# Tuning a minibinder against a nucleotidyltransferase domain

A tryptophan on one of the target's helices is the landmark of this binding site, with leucines, aspartates and a tyrosine-bearing loop nearby. The target is a polymerase beta nucleotidyltransferase domain-containing protein from Algoriphagus, possibly just one domain of it, and the binder is a helical miniprotein of 89 residues. All structures and outcomes here are model predictions, not experimental measurements.

Target sequence: MNQSTQHNVLASELGLKDSQLEEIRNFADKNPAIEEVIVYGSRAKGNYRPGSDVDLILVGKDLKLADQLSFWNDLDDSYQPYFFDVAILHQIQNDSLLEHIERVGKKIFVREV

Starting binder sequence: QLSPEEEARARRRDRRLAAGNPPMAILGDILDMAQDNGITDPDEIRAGMRAFQEEFGVTISDEDFELVADKIMSQLAKGETKEERRAAQ

Backbone model:
Amino acid sequence: MNQSTQHNVLASELGLKDSQLEEIRNFADKNPAIEEVIVYGSRAKGNYRPGSDVDLILVGKDLKLADQLSFWNDLDDSYQPYFFDVAILHQIQNDSLLEHIERVGKKIFVREV
Amino acid sequence: QLSPEEEARARRRDRRLAAGNPPMAILGDILDMAQDNGITDPDEIRAGMRAFQEEFGVTISDEDFELVADKIMSQLAKGETKEERRAAQ
Repeated sequence: MNQSTQHNVLASELGLKDSQLEEIRNFADKNPAIEEVIVYGSRAKGNYRPGSDVDLILVGKDLKLADQLSFWNDLDDSYQPYFFDVAILHQIQNDSLLEHIERVGKKIFVREV
Repeated sequence: QLSPEEEARARRRDRRLAAGNPPMAILGDILDMAQDNGITDPDEIRAGMRAFQEEFGVTISDEDFELVADKIMSQLAKGETKEERRAAQ
């Protein structure tokens, strides 16, 4: 029986510990408006360095800045050593960036409905 | 010539602006500037945010502006940076 690979990303593929990836998922799960979280950028491509940012996209039609800031604050208050960048998918207007996310983005959280 | 840290900050700002994410770009730049210079005055924070909007040609709503300002001041009230918190572990 095959599992979907869209949200079965291994933490090691992103240069993260298992506990760090699970913590990010738990922060996302706290807010029902967050439907998905996608990693993009160098960690999604696999060419990250130890100090690379963790670039995250929030997916959800009802997401607003307050949701984004709350999620970012949870990440920033964590003991993870990374700088986190958080954006909301439906606010992205740059077609090149949208194409990049489509091509290389890795879903790390998908809410069950 | 920018230091590695200054280059990283510029890259984060540019990514946020390209992502249609001016509030996070303002948050990151103004929080970094305030921490680097020991600025905690709310009027100076808001002035820095307005200067950012002028420099980079971005405008955010009054509601979003105040959310970002409040978040910056909340972070500054913690009294230490993320780097300092991590070093204390």

Each trial mutates the incumbent, the best binder so far, and is judged against it. Mutations are always in the binder.

## Trial 1: K78L

With K78L, the design is expected to be a weaker binder. Lys78, on the binder's fourth helix, forms a salt bridge with the target's Asp77, whereas leucine only grazes that residue. A hydrocarbon side chain offers a carboxylate neither charge nor hydrogen bonds, so the lost ion pair is the likely cost. The starting design remains the incumbent.

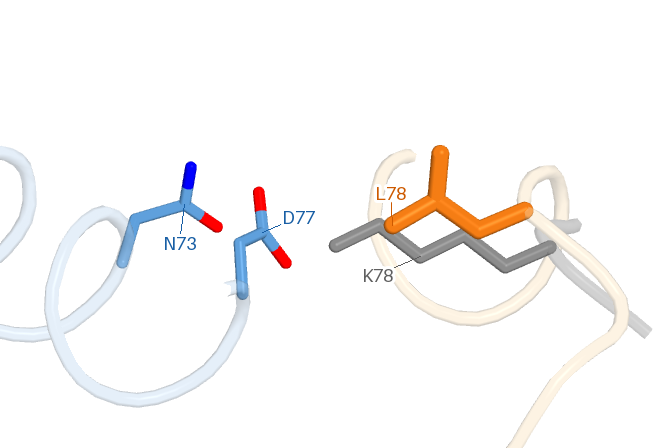
K78L beside the target's Asn73 and Asp77, with the old side chain in gray, the new one in orange and target residues in blue. Here and below, any dashes link polar atoms that lie close in one sampled model; a bond that most other predictions lack is treated as absent in the text.

## Trial 2: M24Q

M24Q is expected to give a weaker binder. Met24, on the binder's second helix, rests against the target's Trp72. Glutamine keeps that contact and adds a hydrogen bond to the target's Gln68. A new hydrogen bond is not automatically a gain, because an amide must give up water to make it, and methionine's flexible, nonpolar chain probably suits the indole ring better. Met24 stays.

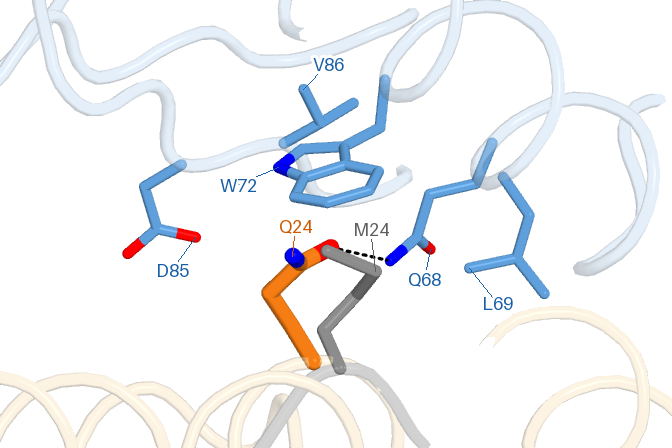
M24Q with the target's Gln68, Leu69, Trp72, Asp85 and Val86.

## Trial 3: R12L + R16I

The pair R12L + R16I yields what is expected to be a weaker binder. Both arginines sit on the binder's first helix. Arg12 lies against the target's Phe83 and pairs with Asp53, while Arg16 pairs with the target's Asp85 and hydrogen-bonds to the Phe84 backbone. Neither replacement keeps a lasting hold on the target.

The damage spreads: the binder's Arg15 loses its salt bridge, and its Asn21 loses hydrogen bonds to the target's Gln68 and Val86. New links from the binder's Lys71 to the target's Asn73 and Asp76 apparently do not compensate. The blame cannot be divided between the mutations, and both are dropped.

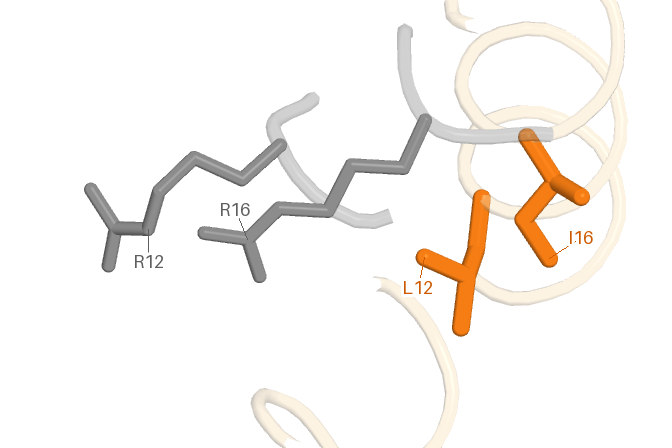
R12L + R16I, with the old binder laid onto the new pose and no target residue near enough to draw.

## Trial 4: R12D

R12D, too, is expected to make a weaker binder. Where Arg12 offers a positive charge to the target's Asp53 and a long side chain to Phe83, aspartate sets a negative charge beside Asp53 and loses the aromatic contact. Repulsion and lost reach probably both count. Because this mutation comes alone, it shows that position 12 matters in its own right, and the arginine is kept.

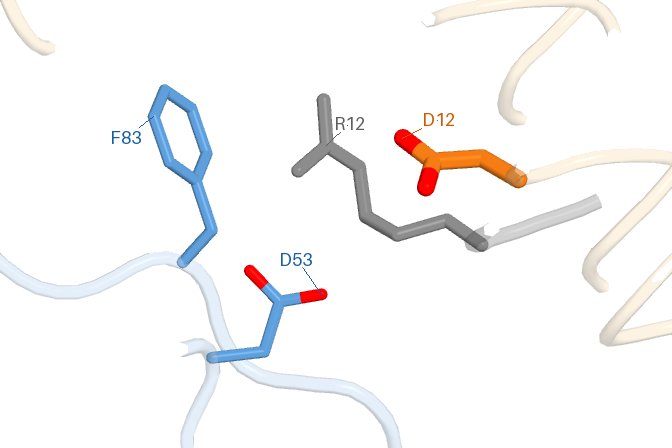
R12D next to the target's Asp53 and Phe83.

## Trial 5: R16D + N21Q

Combining R16D + N21Q gives a design expected to be a weaker binder. The binder's Asp16 now faces the target's Asp85, turning a salt bridge into a repulsive pairing. In the loop after the first helix, Gln21 retains asparagine's contacts with the target's Gln68 and Ala87 but trades the Val86 backbone hydrogen bond for one to Gln91.

Elsewhere, the binder's Lys71 finds the target's Asn73, and its Gln75 slips off Trp72. Charge reversal is a plausible culprit, though the longer amide could also contribute. Neither mutation is kept.

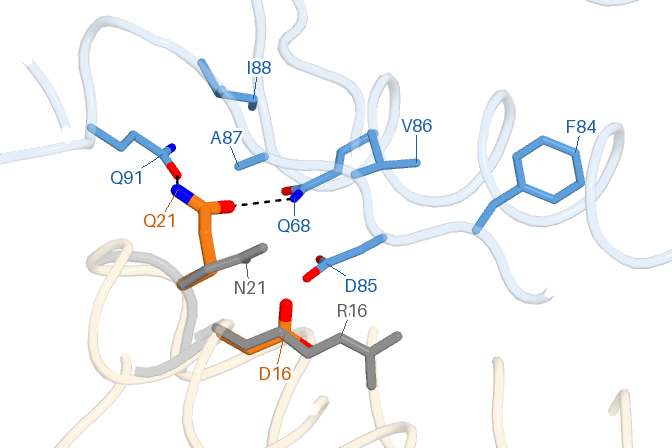
R16D + N21Q with the target's Gln68, Phe84, Asp85, Val86, Ala87 and Gln91.

## Trial 6: Q75K

Q75K is expected to produce a much stronger binder. Gln75, on the binder's fourth helix, lies against the target's Trp72 and hydrogen-bonds to Asp76. Lysine preserves the ring contact, hydrogen-bonds to the target's Asn73 and forms salt bridges with Asp76 and Asp77.

Lysine has a nonpolar stem and a charged tip, which suits an aromatic ring bordered by acids. That fuller match probably explains the gain in this setting, although the shares of charge and hydrogen bonding cannot be separated. The Q75K design becomes the incumbent.

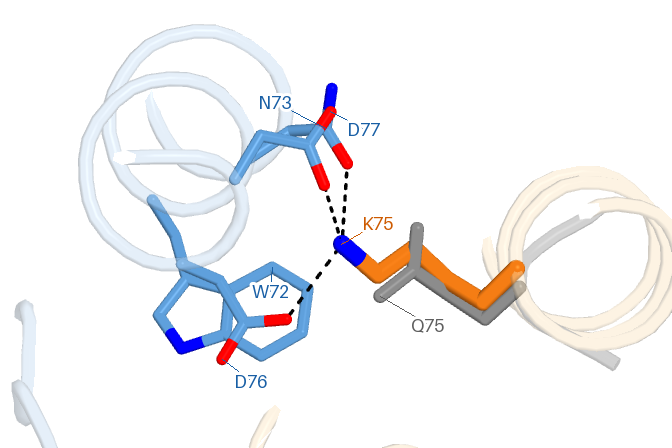
Q75K among the target's Trp72, Asn73, Asp76 and Asp77.

## Trial 7: L67Q

After L67Q, the design is expected to bind about as well as the incumbent. Leu67, on the binder's fourth helix, touches the target's Leu65 and Ala66. Glutamine still meets Leu65 and hydrogen-bonds to the Ala66 backbone, while the binder's Arg16 picks up a bond to the target's Phe84 backbone. Exchanging some nonpolar contact for polar contact seems an even trade, and Leu67 is retained.

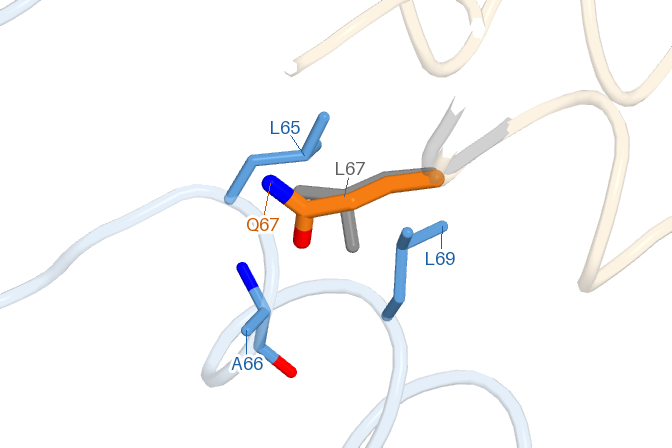
L67Q alongside the target's Leu65, Ala66 and Leu69.

## Trial 8: R15N + Q89F

R15N + Q89F leaves predicted binding essentially unchanged. On the binder's first helix, Asn15 gives up arginine's salt bridge to the target's Asp53. At the binder's C-terminus, Gln89 leans on the target's Tyr79 and hydrogen-bonds to its backbone, but phenylalanine only brushes it.

The binder's Lys82 gains a bond to the target's Asp76 backbone. The lost contacts may be dispensable or may be offset; either way, not every salt bridge is essential. The incumbent stands.

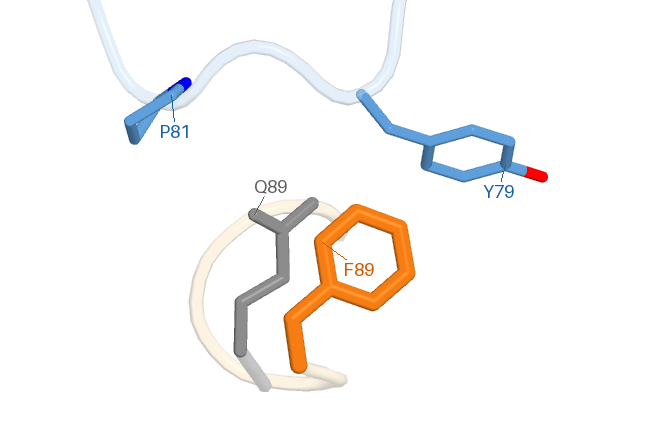
Q89F near the target's Tyr79 and Pro81.

## Trial 9: A18K + R85Y

With A18K + R85Y, the design is expected to be neither a stronger nor a weaker binder. Ala18, on the binder's first helix, makes a backbone hydrogen bond to the target's Asn94, which Lys18 hardly reaches. On the fifth helix, Arg85 bonds to the target's Asp76 backbone, whereas Tyr85 settles against the target's Tyr79 and bonds to that backbone instead.

The binder's Lys82 takes up the Asp76 backbone, and its Gln89 lets go of the Tyr79 backbone. Partners seem to be reshuffled with little net effect, and neither mutation is adopted.

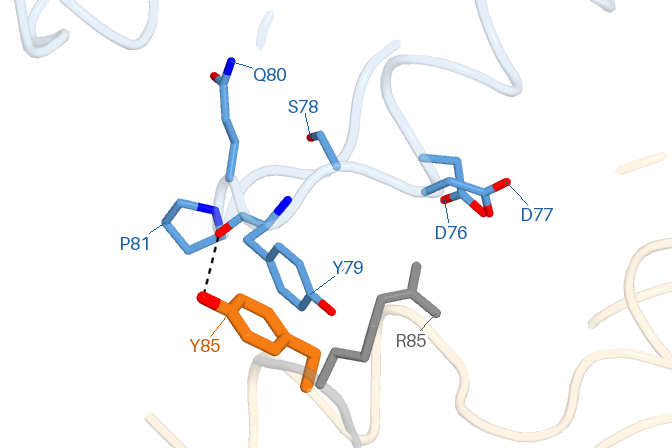
R85Y beside the target's stretch from Asp76 to Pro81.

## Trial 10: A19E

A19E makes no appreciable difference to expected binding. Ala19, on the binder's first helix, just skims the target's Gln91, Ile92 and Leu97. Glutamate reaches Leu97 properly and hydrogen-bonds to the target's Tyr40, but also brings its negative charge near Asp85, so the effects may cancel. Meanwhile, the binder's Arg16 gains the target's Phe84 backbone and its Met24 loses touch with Gln68. Ala19 remains.

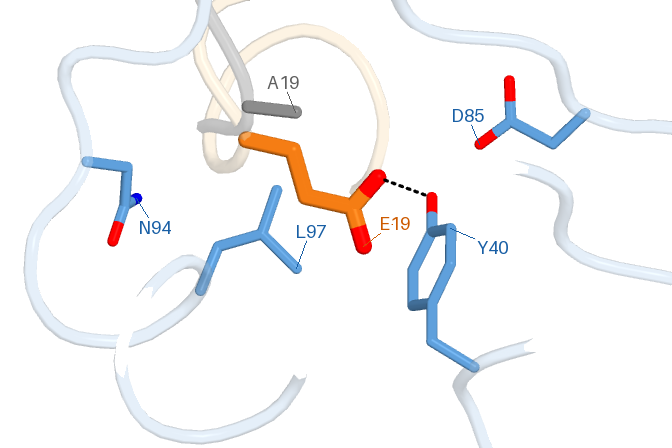
A19E with the target's Tyr40, Asp85, Asn94 and Leu97.

## Trial 11: K71Q

The K71Q variant is expected to be an equally good binder. Lys71, on the binder's fourth helix, lies along the target's Leu69 and Asn73 without forming a salt bridge. Glutamine loses Leu69 but hydrogen-bonds to Asn73, and the binder's Arg16 and Lys82 gain bonds to the target's backbone. The positive charge at position 71 appears to contribute little. The incumbent is unchanged.

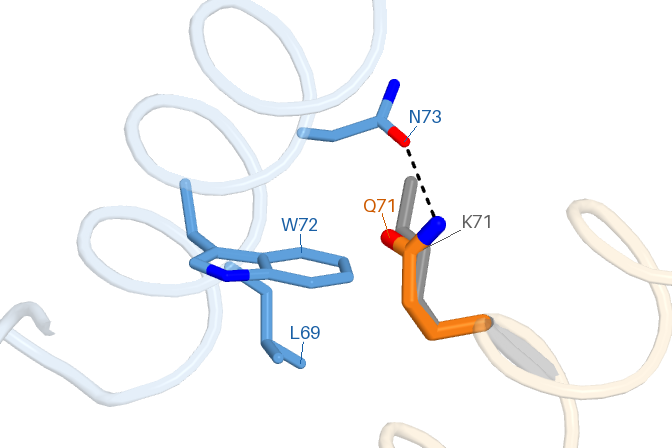
K71Q facing the target's Leu69, Trp72 and Asn73.

## Trial 12: L27W

L27W is expected to make a much weaker binder. Leu27, on the binder's second helix, sits against the target's Trp72. Tryptophan touches both Trp72 and Leu69, which looks like an improvement until the neighbours are checked: the binder's Lys75 loses its contact with Trp72, and its Lys71 comes away from the target's Asn73. The large, rigid ring probably crowds a patch that is already filled. Leu27 stays.

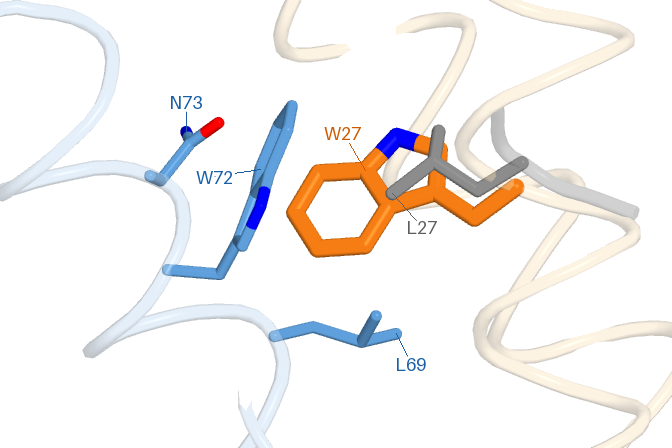
L27W against the target's Leu69, Trp72 and Asn73.

## Trial 13: P23H + M24F

A weaker binder is expected from P23H + M24F. Both positions lie on the binder's second helix. His23 meets the target's Leu65 just as proline does, and Phe24 adds Leu69 to methionine's contacts with the target's Gln68 and Trp72.

The contacts alone do not explain the decline. Phenylalanine may be too rigid for the space, or the start of the helix may benefit from proline's constrained backbone. Both mutations are discarded.

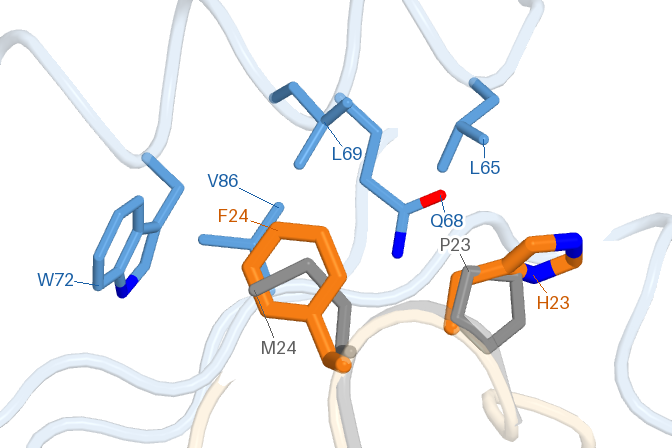
P23H + M24F with the target's Leu65, Gln68, Leu69, Trp72 and Val86.

## Trial 14: K71M + K75Q

K71M + K75Q is expected to bind on a par with the incumbent. The binder's Met71 keeps lysine's contacts with the target's Leu69 and Asn73 and extends to Trp72. Its Gln75 holds on to Trp72 and the Asn73 hydrogen bond but forfeits the salt bridges to Asp76 and Asp77. The binder's Lys78 also bonds to Asn73, while its Met24 leaves the target's Gln68.

Given the large effect in trial 6, breaking even is informative. Methionine may be repaying the loss of Lys75, or the Asn73 hydrogen bond may account for part of that earlier gain. The pair is not carried forward.

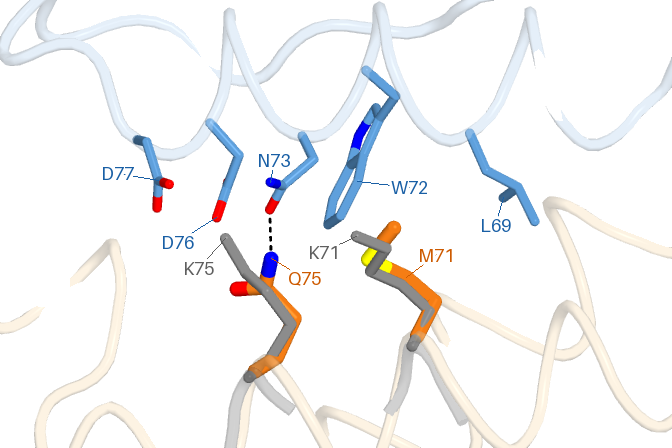
K71M + K75Q across the target's Leu69, Trp72, Asn73, Asp76 and Asp77.

## Trial 15: A19V + K71M

The A19V + K71M design is expected to be a stronger binder. The binder's Val19 makes firm contact with the target's Leu97, which alanine only skims. Met71 again spans the target's Leu69, Trp72 and Asn73, this time with the binder's Lys75 in place, and Met24 again loses the target's Gln68.

Both mutations extend nonpolar contact without adding much bulk, a likely source of the gain, though this trial cannot credit either one alone. The design becomes the incumbent, carrying A19V + K71M + Q75K.

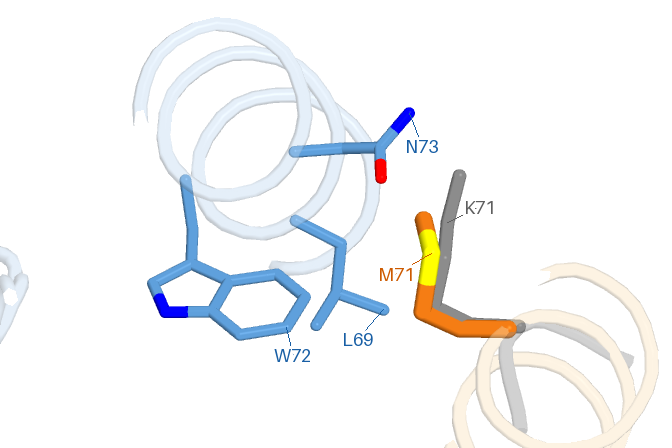
K71M next to the target's Leu69, Trp72 and Asn73.

## Trial 16: R12I

R12I gives a design expected to be a weaker binder. The binder's Ile12 scarcely reaches the target's Asp53, and both the salt bridge and the Phe83 contact disappear. Unlike aspartate in trial 4, isoleucine brings no repulsion, so losing arginine's own interactions seems enough to hurt. Arg12 is kept.

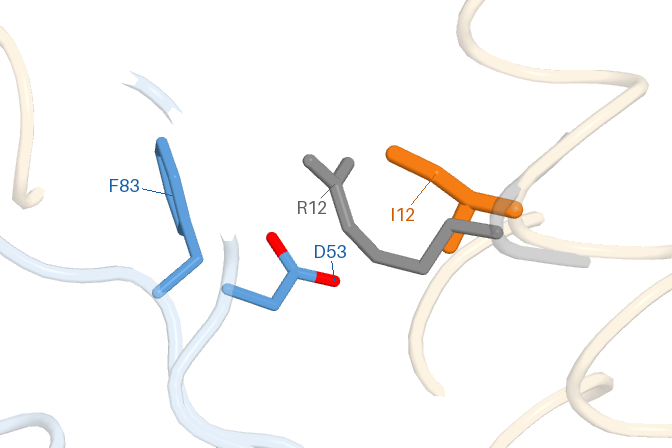
R12I by the target's Asp53 and Phe83.

## Trial 17: V19A + Q35R

Expected binding holds steady with V19A + Q35R. Back at alanine, binder position 19 only brushes the target's Ile92, Gln93 and Leu97. Position 35, on the second helix, has no persistent partner on the target as glutamine or arginine, and the binder's Met24 regains the target's Gln68.

Unless Arg35 helps indirectly, valine adds little, which points to Met71 as the main contributor in trial 15. The incumbent keeps Val19 and Gln35.

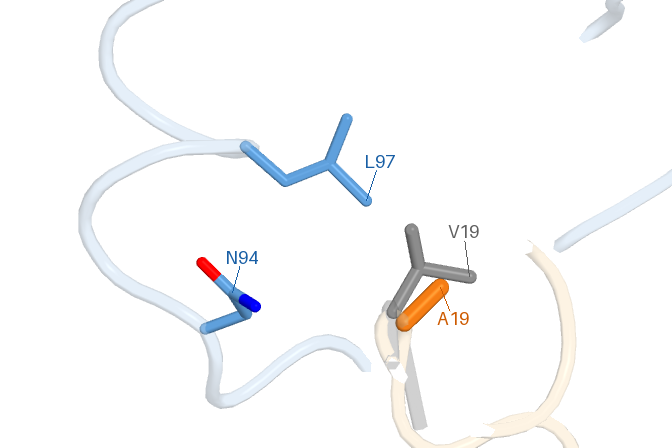
V19A near the target's Asn94 and Leu97.

## Trial 18: E5I

E5I is expected to give a binder of much the same strength. Position 5, early in the binder's first helix, does not engage the target with either side chain. Farther away, the binder's Lys78 settles against the target's Asp77 and its Arg86 bonds to the Gly51 backbone, without evident benefit. A nonpolar residue with nothing to meet has little to offer, and Glu5 remains.

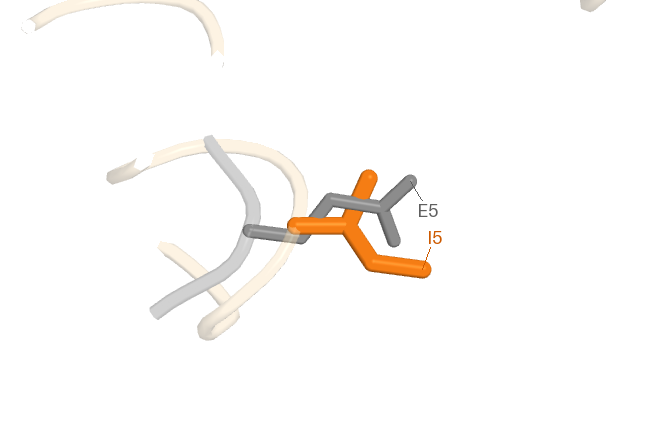
E5I, with no target residue close enough to be drawn.

## Trial 19: E5I + L67Q

Together, E5I + L67Q leave predicted binding about where it is. The binder's Ile5 again stays clear of the target. Its Gln67 keeps the target's Leu65 and replaces leucine's Ala66 contact with a backbone hydrogen bond, as in trial 7. Mutations that are neutral separately show no sign of cooperating, and neither is adopted.

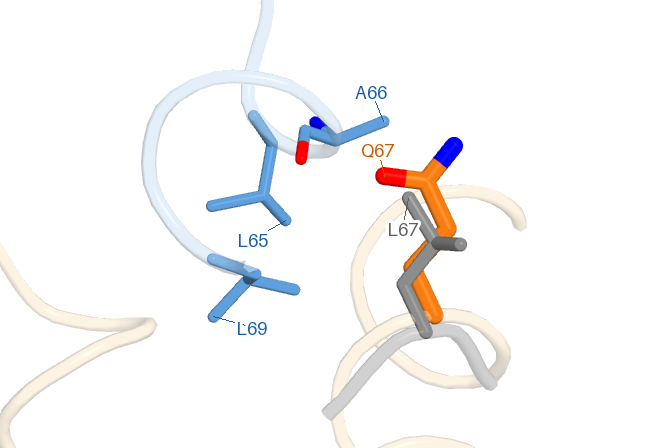
L67Q with the target's Leu65, Ala66 and Leu69.

## The resulting design

The best design is the one from trial 15, carrying A19V + K71M + Q75K. It is expected to be a much stronger binder than the starting design, and its interface is modelled with confidence.

Final binder sequence: QLSPEEEARARRRDRRLAVGNPPMAILGDILDMAQDNGITDPDEIRAGMRAFQEEFGVTISDEDFELVADMIMSKLAKGETKEERRAAQ

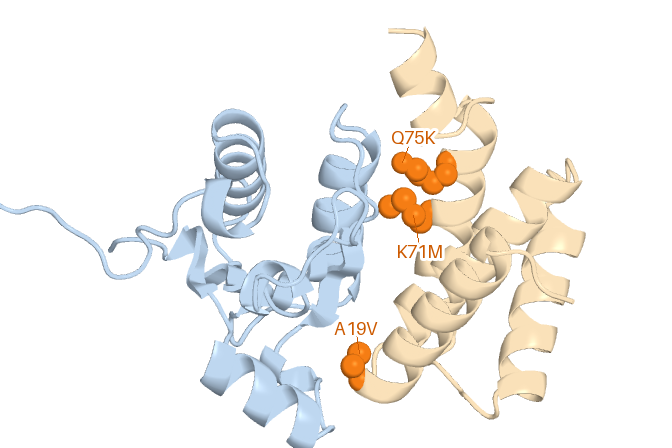
The whole final complex, with the target in pale blue, the binder in pale orange and side chains that differ from the start as orange spheres.

## What this target wants from a binder

Around the target's Trp72 and Leu69, the predictions favor medium-sized nonpolar side chains: Met24, Leu27 and probably Met71 on the binder. They argue against tryptophan at 27 and glutamine at 24, and give no support to His23 with Phe24.

At the acidic patches, they favor long, positively charged side chains. The binder's Lys75 serves the target's Trp72, Asn73, Asp76 and Asp77, although glutamine there costs less when Met71 accompanies it. The binder's Lys78 pairs with Asp77, and its Arg12 with Asp53 beside Phe83. Its Arg16, facing the target's Asp85, and its Asn21 also look worth keeping, though neither is tested alone. Swapping these basic residues for branched hydrocarbons or aspartate is disfavored wherever it is tried.

Binder positions 5, 19 and 67 tolerate the substitutions tried, as do 15, 18, 35, 85 and 89 within their pairs. Overall, the predictions favor a snug, uncrowded fit around the target's tryptophan, flanked by positive charges that reach its aspartates.